# Designing a minibinder against acyl-CoA thioester hydrolase YbgC

The target was acyl-CoA thioester hydrolase YbgC from the PVC group.

Target sequence: MSETPLASCKTVIRVRYCETDAMSYLHHANFFNYFEIGRTELFRQQGGNYRTMEERGFFLVVVHIECDYKSPGRYDDELTLETRLARQTPAKLEHEYTVMRGETLIAKGKSTLACVDRTGQVQRLTDEILFGDRLSKSRV

Starting binder: MRYHAEIIRFRDGEPEVEEREISLQELFELLFENDVDVGKSPDGNSALQIPEDPDNPLDYTVWILRRLQ

Modelled complex:
Amino acid sequence: MSETPLASCKTVIRVRYCETDAMSYLHHANFFNYFEIGRTELFRQQGGNYRTMEERGFFLVVVHIECDYKSPGRYDDELTLETRLARQTPAKLEHEYTVMRGETLIAKGKSTLACVDRTGQVQRLTDEILFGDRLSKSRV
Amino acid sequence: MRYHAEIIRFRDGEPEVEEREISLQELFELLFENDVDVGKSPDGNSALQIPEDPDNPLDYTVWILRRLQ
Repeated sequence: MSETPLASCKTVIRVRYCETDAMSYLHHANFFNYFEIGRTELFRQQGGNYRTMEERGFFLVVVHIECDYKSPGRYDDELTLETRLARQTPAKLEHEYTVMRGETLIAKGKSTLACVDRTGQVQRLTDEILFGDRLSKSRV
Repeated sequence: MRYHAEIIRFRDGEPEVEEREISLQELFELLFENDVDVGKSPDGNSALQIPEDPDNPLDYTVWILRRLQ
């Protein structure tokens, strides 16, 4: 039984020819790229931005990522990627991914991310680290 | 990327200290496999606190990490 996610989003992805092999099957490595698209968009919808976070000296790095392949994708398929922030701890962000073509399950995945600074020191995941000082600023 | 790790194991409140070098892969395994809280040592280095026994909060380990070149 899965828990209600902390946040989620859906992203539509059209499989490109360059993402497929000679048999027109979507190459399995592209799912990790799709997962990155999904969690980047989810973070943006939460008010974050990876580029801005990195400019502040903080980097989300992949500690672990996995994918279970259920059915093949093919060139020109329209896929729906659901990205869920399943858990956030002081050290980790844990995401879950579901890729569908209509009602057909294509793949499921999980990722674990941690935050480091420019020197490689592990950082505590706080709103200030993730989102900066957004709530303290106002323009009048 | 390599780290010097000071590993302080508390068992019934008594600390035992080990020091060794760890790799980035070992750090990632530590983060993945454990419930980790993140603090700082007095020197400003990351201090990772890991509970060792869910039934005994006095059993825990602290990893203090300093990056090496």

Every structure and outcome below was computed, and none was confirmed by experiment.

## 1. p.Val38Gly/p.Leu48Tyr/p.Arg67Trp

Judged against the starting binder, p.Val38Gly/p.Leu48Tyr/p.Arg67Trp greatly diminished predicted binding. On the binder's strands, Val38 had nestled against target Ala91 and Val122 through Arg124, Leu48 had touched Val122, and Arg67 had hydrogen-bonded to the Thr119 backbone. The mutant could not be placed reliably and was dropped. Glycine may have hollowed the interface while the aromatics crowded it.

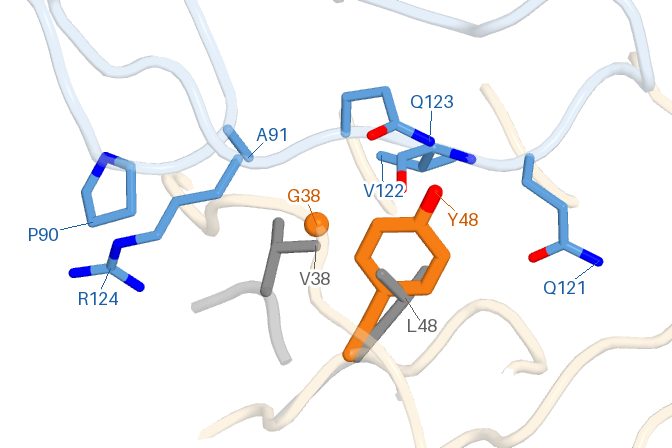
Swaps p.Val38Gly/p.Leu48Tyr overlaid on the earlier pose near target Ala91, Val122 and Arg124, with old side chains gray, new ones orange and target residues blue. In every panel, a dashed line is a polar contact in that particular model; the description keeps to bonds found in a majority of the models.

## 2. p.Leu65Thr

Swapped into the parent sequence, meaning the best design so far, p.Leu65Thr hardly altered modelled binding and was not kept. This fifth-strand position bonded to target Gln121 through its backbone, which probably explained the tolerance, although binder Asn45 and Arg67 lost their hydrogen bonds.

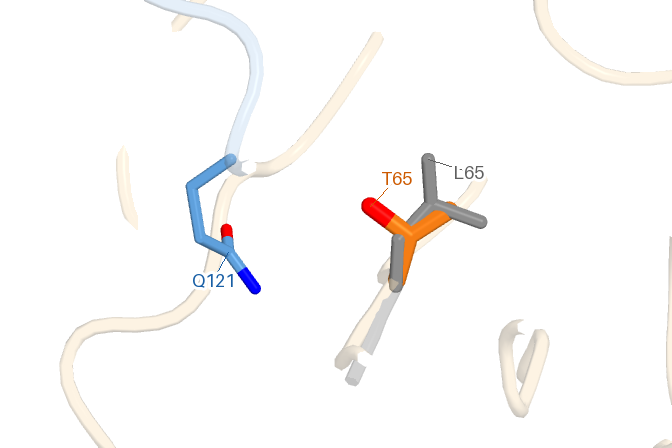
The p.Leu65Thr swap beside target Gln121.

## 3. p.Phe32Gln

Modelled with the target, p.Phe32Gln was seemingly a weaker binder and was discarded. In the binder's first helix, glutamine preserved the contact with target His64 and the backbone bond to Lys92 but lost Thr112, while binder Leu31 left target Val122. A ring may have covered this patch better than a flexible amide.

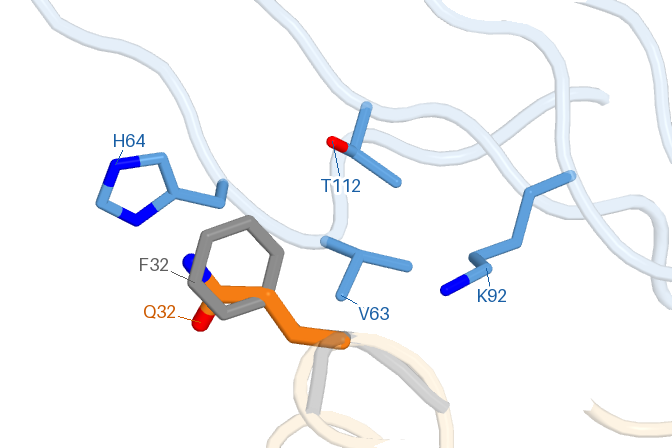
The p.Phe32Gln swap with target His64, Lys92 and Thr112.

## 4. p.Phe32His/p.Val36Pro/p.Ser46Thr

The p.Phe32His/p.Val36Pro/p.Ser46Thr mutant was predicted to bind more tightly and became the parent sequence. His32 kept a ring against target His64 and Thr112, and Pro36 still rested on Ala91, perhaps stiffening the binder's loop. On the fourth strand, Thr46 lost a backbone bond to target Gln121 but kept the side-chain bonds to Gln121 and Val122 and added nonpolar contact with Val122.

Binder Asp35 also gained a salt bridge to target Lys92, while approaching the like-charged Glu94. No single swap could be credited.

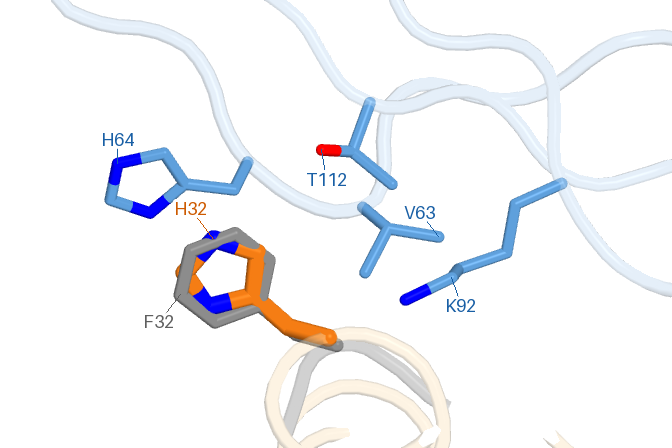
The p.Phe32His swap with target His64, Lys92 and Thr112.

## 5. p.Pro36Arg/p.Leu48Gln/p.Arg67Met

The p.Pro36Arg/p.Leu48Gln/p.Arg67Met combination sharply reduced computed affinity and was rejected. Pro36 had leaned on target Ala91, Leu48 had grazed Val122, and Arg67 had bonded to Thr119. No dependable complex emerged, leaving the cause uncertain, though a looser loop or a polar residue at binder position 48 could have contributed.

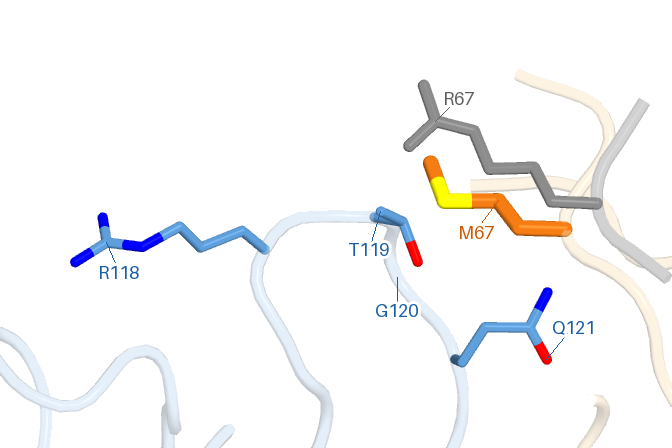
The p.Arg67Met swap beside target Arg118 through Gln121.

## 6. p.Leu31Trp/p.His32Leu/p.Asp35Asn

Against the parent sequence, p.Leu31Trp/p.His32Leu/p.Asp35Asn conferred much poorer predicted binding and was dropped. Leu31 had touched target Val63, His32 had covered His64 and Thr112, and Asp35 had paired with Arg87 and Lys92. The new contacts could not be trusted, but asparagine lacked the charge for salt bridges, and tryptophan may have been too large.

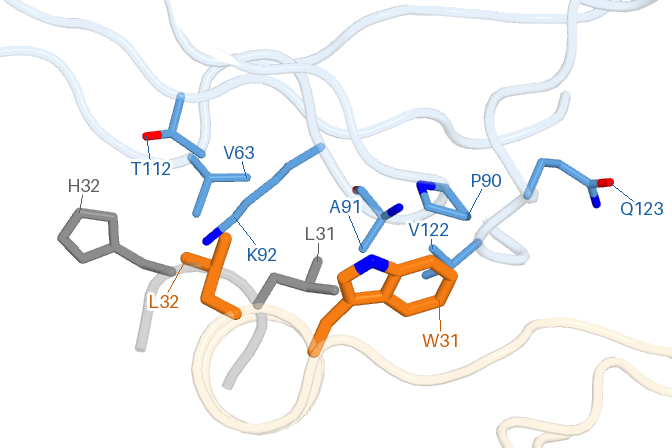
Swaps p.Leu31Trp/p.His32Leu near target Val63, Lys92 and Thr112.

## 7. p.Phe28Leu

Introducing p.Phe28Leu left expected binding about the same, so phenylalanine stayed. Its ring had reached from the binder's helix to target Val61 and Val63, whereas leucine only brushed Val62 and Val63. Binder His32 lost its backbone bond to target Lys92 but picked up Val63, possibly compensating.

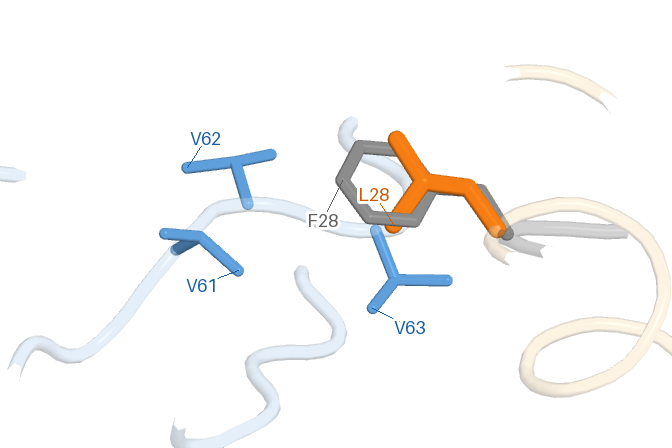
The p.Phe28Leu swap facing target Val61, Val62 and Val63.

## 8. p.Leu27Met/p.His32Leu/p.Pro36Met

In the model, p.Leu27Met/p.His32Leu/p.Pro36Met appeared to be a weaker binder and was set aside. Met27 in the helix and Met36 in the loop retained their respective target partners, Val122 and Ala91. Leu32 added target Val63 but lost the backbone bond to Lys92, and binder Leu31 lost Val63. The helix may have sat less well, though no swap was isolated.

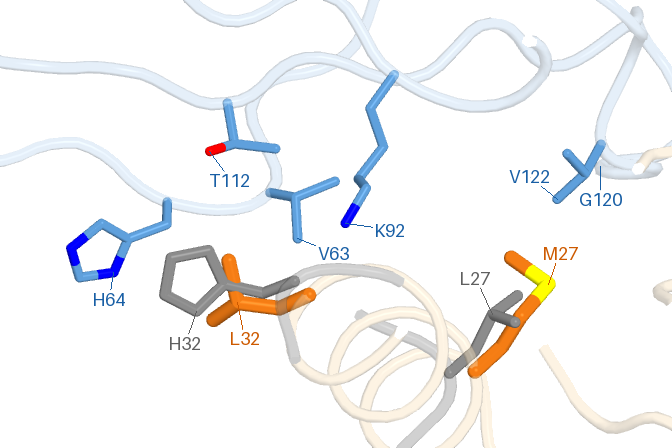
Swaps p.Leu27Met/p.His32Leu near target Val63, His64 and Val122.

## 9. p.Tyr3Ser/p.Asn34Tyr/p.Asp37Arg

The p.Tyr3Ser/p.Asn34Tyr/p.Asp37Arg mutant was predicted to bind far less tightly than the parent sequence, which stood. On the first strand, Ser3 lost tyrosine's packing and hydrogen bond with target Gly120. Arg37 gave up the salt bridge to target Arg124, which plausibly repelled it. In the loop, Tyr34 preserved the backbone bond to target Lys92, making it a less obvious culprit.

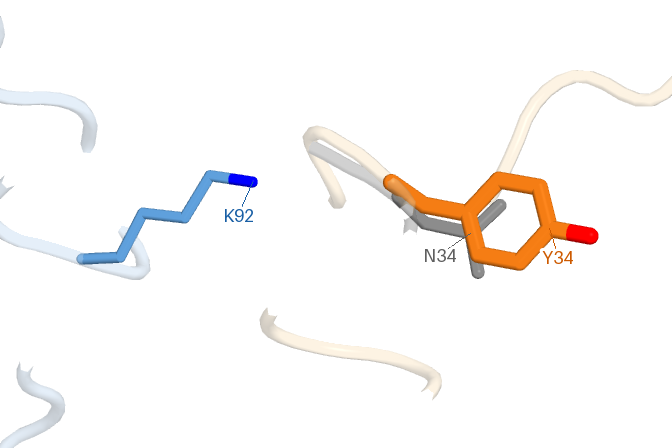
The p.Asn34Tyr swap beside target Lys92.

## 10. p.Asp37Phe

In the computed complex, p.Asp37Phe was an affinity-reducing swap and was not retained. This third-strand position traded its salt bridge with target Arg124 for a glancing touch on Pro90. Made alone, the swap gave more direct evidence that the negative charge mattered.

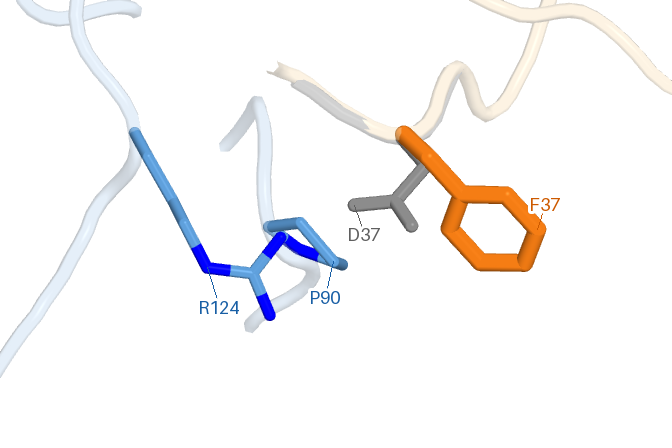
The p.Asp37Phe swap with target Pro90 and Arg124.

## 11. p.Leu48Ile

Compared with the parent sequence, p.Leu48Ile diminished predicted binding, so leucine remained. The fourth strand lost a faint contact with target Val122, which seemed too little to explain the result. Isoleucine branches closer to the backbone and may have shifted its neighbours, since binder Leu31 lost target Val63 and binder Val38 exchanged Pro90 for Val122.

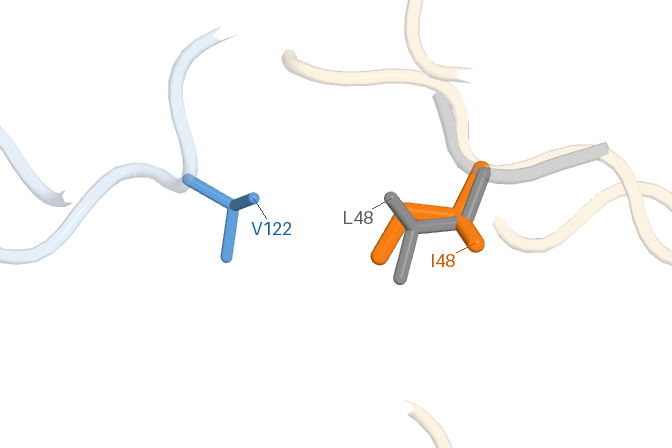
The p.Leu48Ile swap near target Val122.

## 12. p.Leu31Gln

Swapped into the parent sequence, p.Leu31Gln severely impaired modelled binding and was discarded. Glutamine kept the backbone bond to target Lys92, bonded to the Ala91 backbone and touched Val122, but lost Val63. Binder Leu65 also lost its bond to target Gln121. Burying an amide among nonpolar residues probably cost more than the new bond repaid.

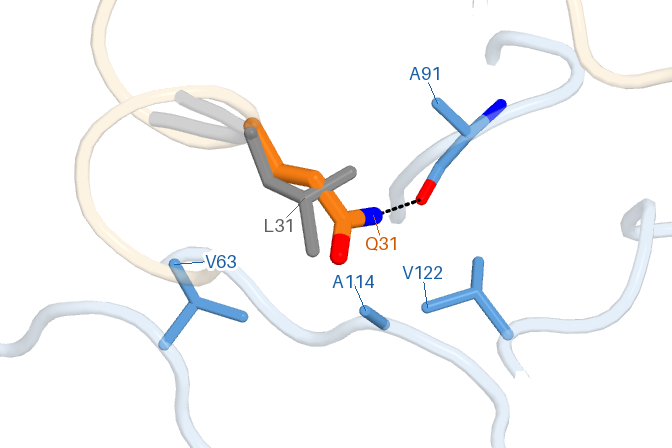
The p.Leu31Gln swap among target Val63, Ala91, Ala114 and Val122.

## 13. p.Leu31Phe/p.Arg66Lys/p.Arg67Tyr

As modelled, p.Leu31Phe/p.Arg66Lys/p.Arg67Tyr was seemingly a much weaker binder and was rejected. Phe31 spread across target Val63, Ala91, Lys92, Ala114 and Val122, but binder Leu27, His32 and Val38 lost contacts, suggesting crowding. Lys66 lost a marginal touch on target Gln121, and Tyr67 lay against Thr119 and Gly120 without arginine's hydrogen bond. The effects could not be separated.

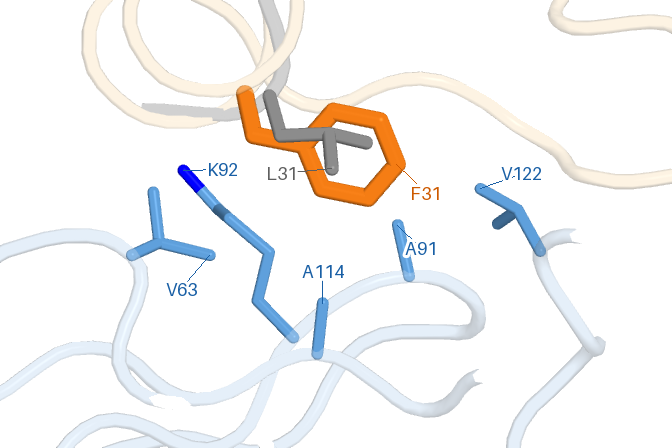
The p.Leu31Phe swap among target Val63, Ala91, Ala114 and Val122.

## 14. p.Arg67Pro

The p.Arg67Pro mutant was expected to bind more tightly and became the parent sequence. On the fifth strand, proline replaced the hydrogen bond to the target Thr119 backbone with close contact against Thr119 and Gln121. Its compact, rigid ring may have fitted this target loop without the cost of ordering a long side chain.

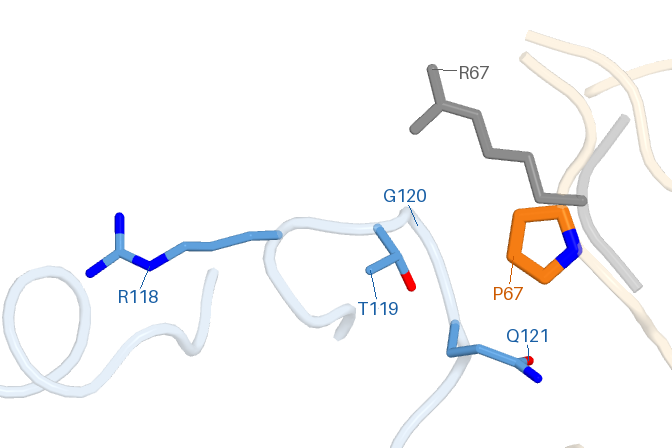
The p.Arg67Pro swap beside target Arg118 through Gln121.

## 15. p.Met1Thr/p.Pro36Val/p.Pro67Ser

Together, p.Met1Thr/p.Pro36Val/p.Pro67Ser greatly reduced computed affinity and were dropped. Terminal Thr1 lost light contact with target Thr119 and Gly120, Val36 still met Ala91, and Ser67 traded proline's packing for a bond to the Thr119 backbone. Binder Asp35 lost its bridge to target Lys92. Removing both prolines may have loosened the binder.

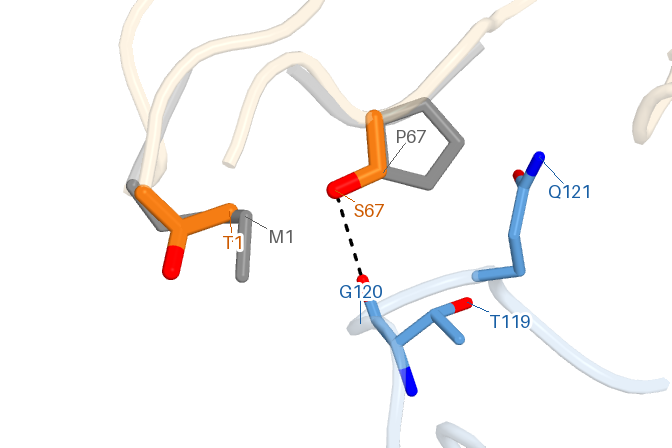
Swaps p.Met1Thr/p.Pro67Ser near target Thr119, Gly120 and Gln121.

## 16. p.Glu26Gln/p.Asn45Asp/p.Pro57Asp

Judged against the parent sequence, p.Glu26Gln/p.Asn45Asp/p.Pro57Asp conferred no clear change in predicted binding and was not adopted. Binder positions 26, in the helix, and 57, in a loop, had no lasting target contact before or after. On the fourth strand, Asp45 merely skimmed target Gln121, suggesting that asparagine's hydrogen bond was dispensable or offset by binder Thr46 settling against Gln121.

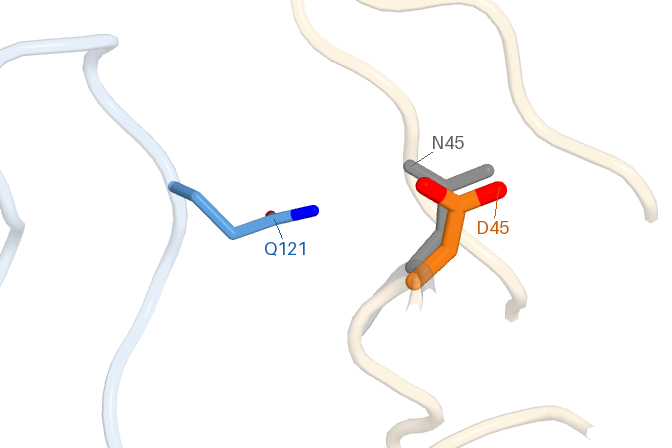
The p.Asn45Asp swap beside target Gln121.

## What the target wanted from a binder

The best design was mutant 14, carrying p.Phe32His/p.Val36Pro/p.Ser46Thr/p.Arg67Pro. It was predicted to bind far better than the starting binder, with a confidently modelled interface.

Final binder: MRYHAEIIRFRDGEPEVEEREISLQELFELLHENDPDVGKSPDGNTALQIPEDPDNPLDYTVWILRPLQ

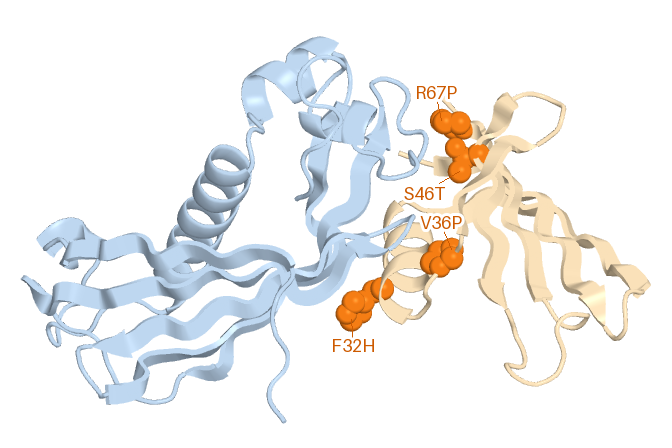
The final complex, with the target pale blue, the binder pale orange and side chains that differ from the start as orange spheres.

Along the binder's helix, the predictions favored a medium-sized nonpolar Leu31 against target Val63 and a ring at 32 against target His64, while position 28 accepted phenylalanine or leucine. They favored acidic Asp37 opposite target Arg124 and rigid Pro67 against target Thr119 and Gln121. On evidence from combined swaps only, they also favored binder Tyr3 at target Gly120, Asp35 at Arg87 and Lys92, Pro36 and Val38 at Ala91, and Thr46 at Gln121 and Val122.

The predictions argued against a polar side chain at binder position 31, glutamine at 32, loss of the acid at 37 and isoleucine at 48. Less directly, they argued against aromatics at 31, glycine at 38 and removing the prolines at 36 and 67.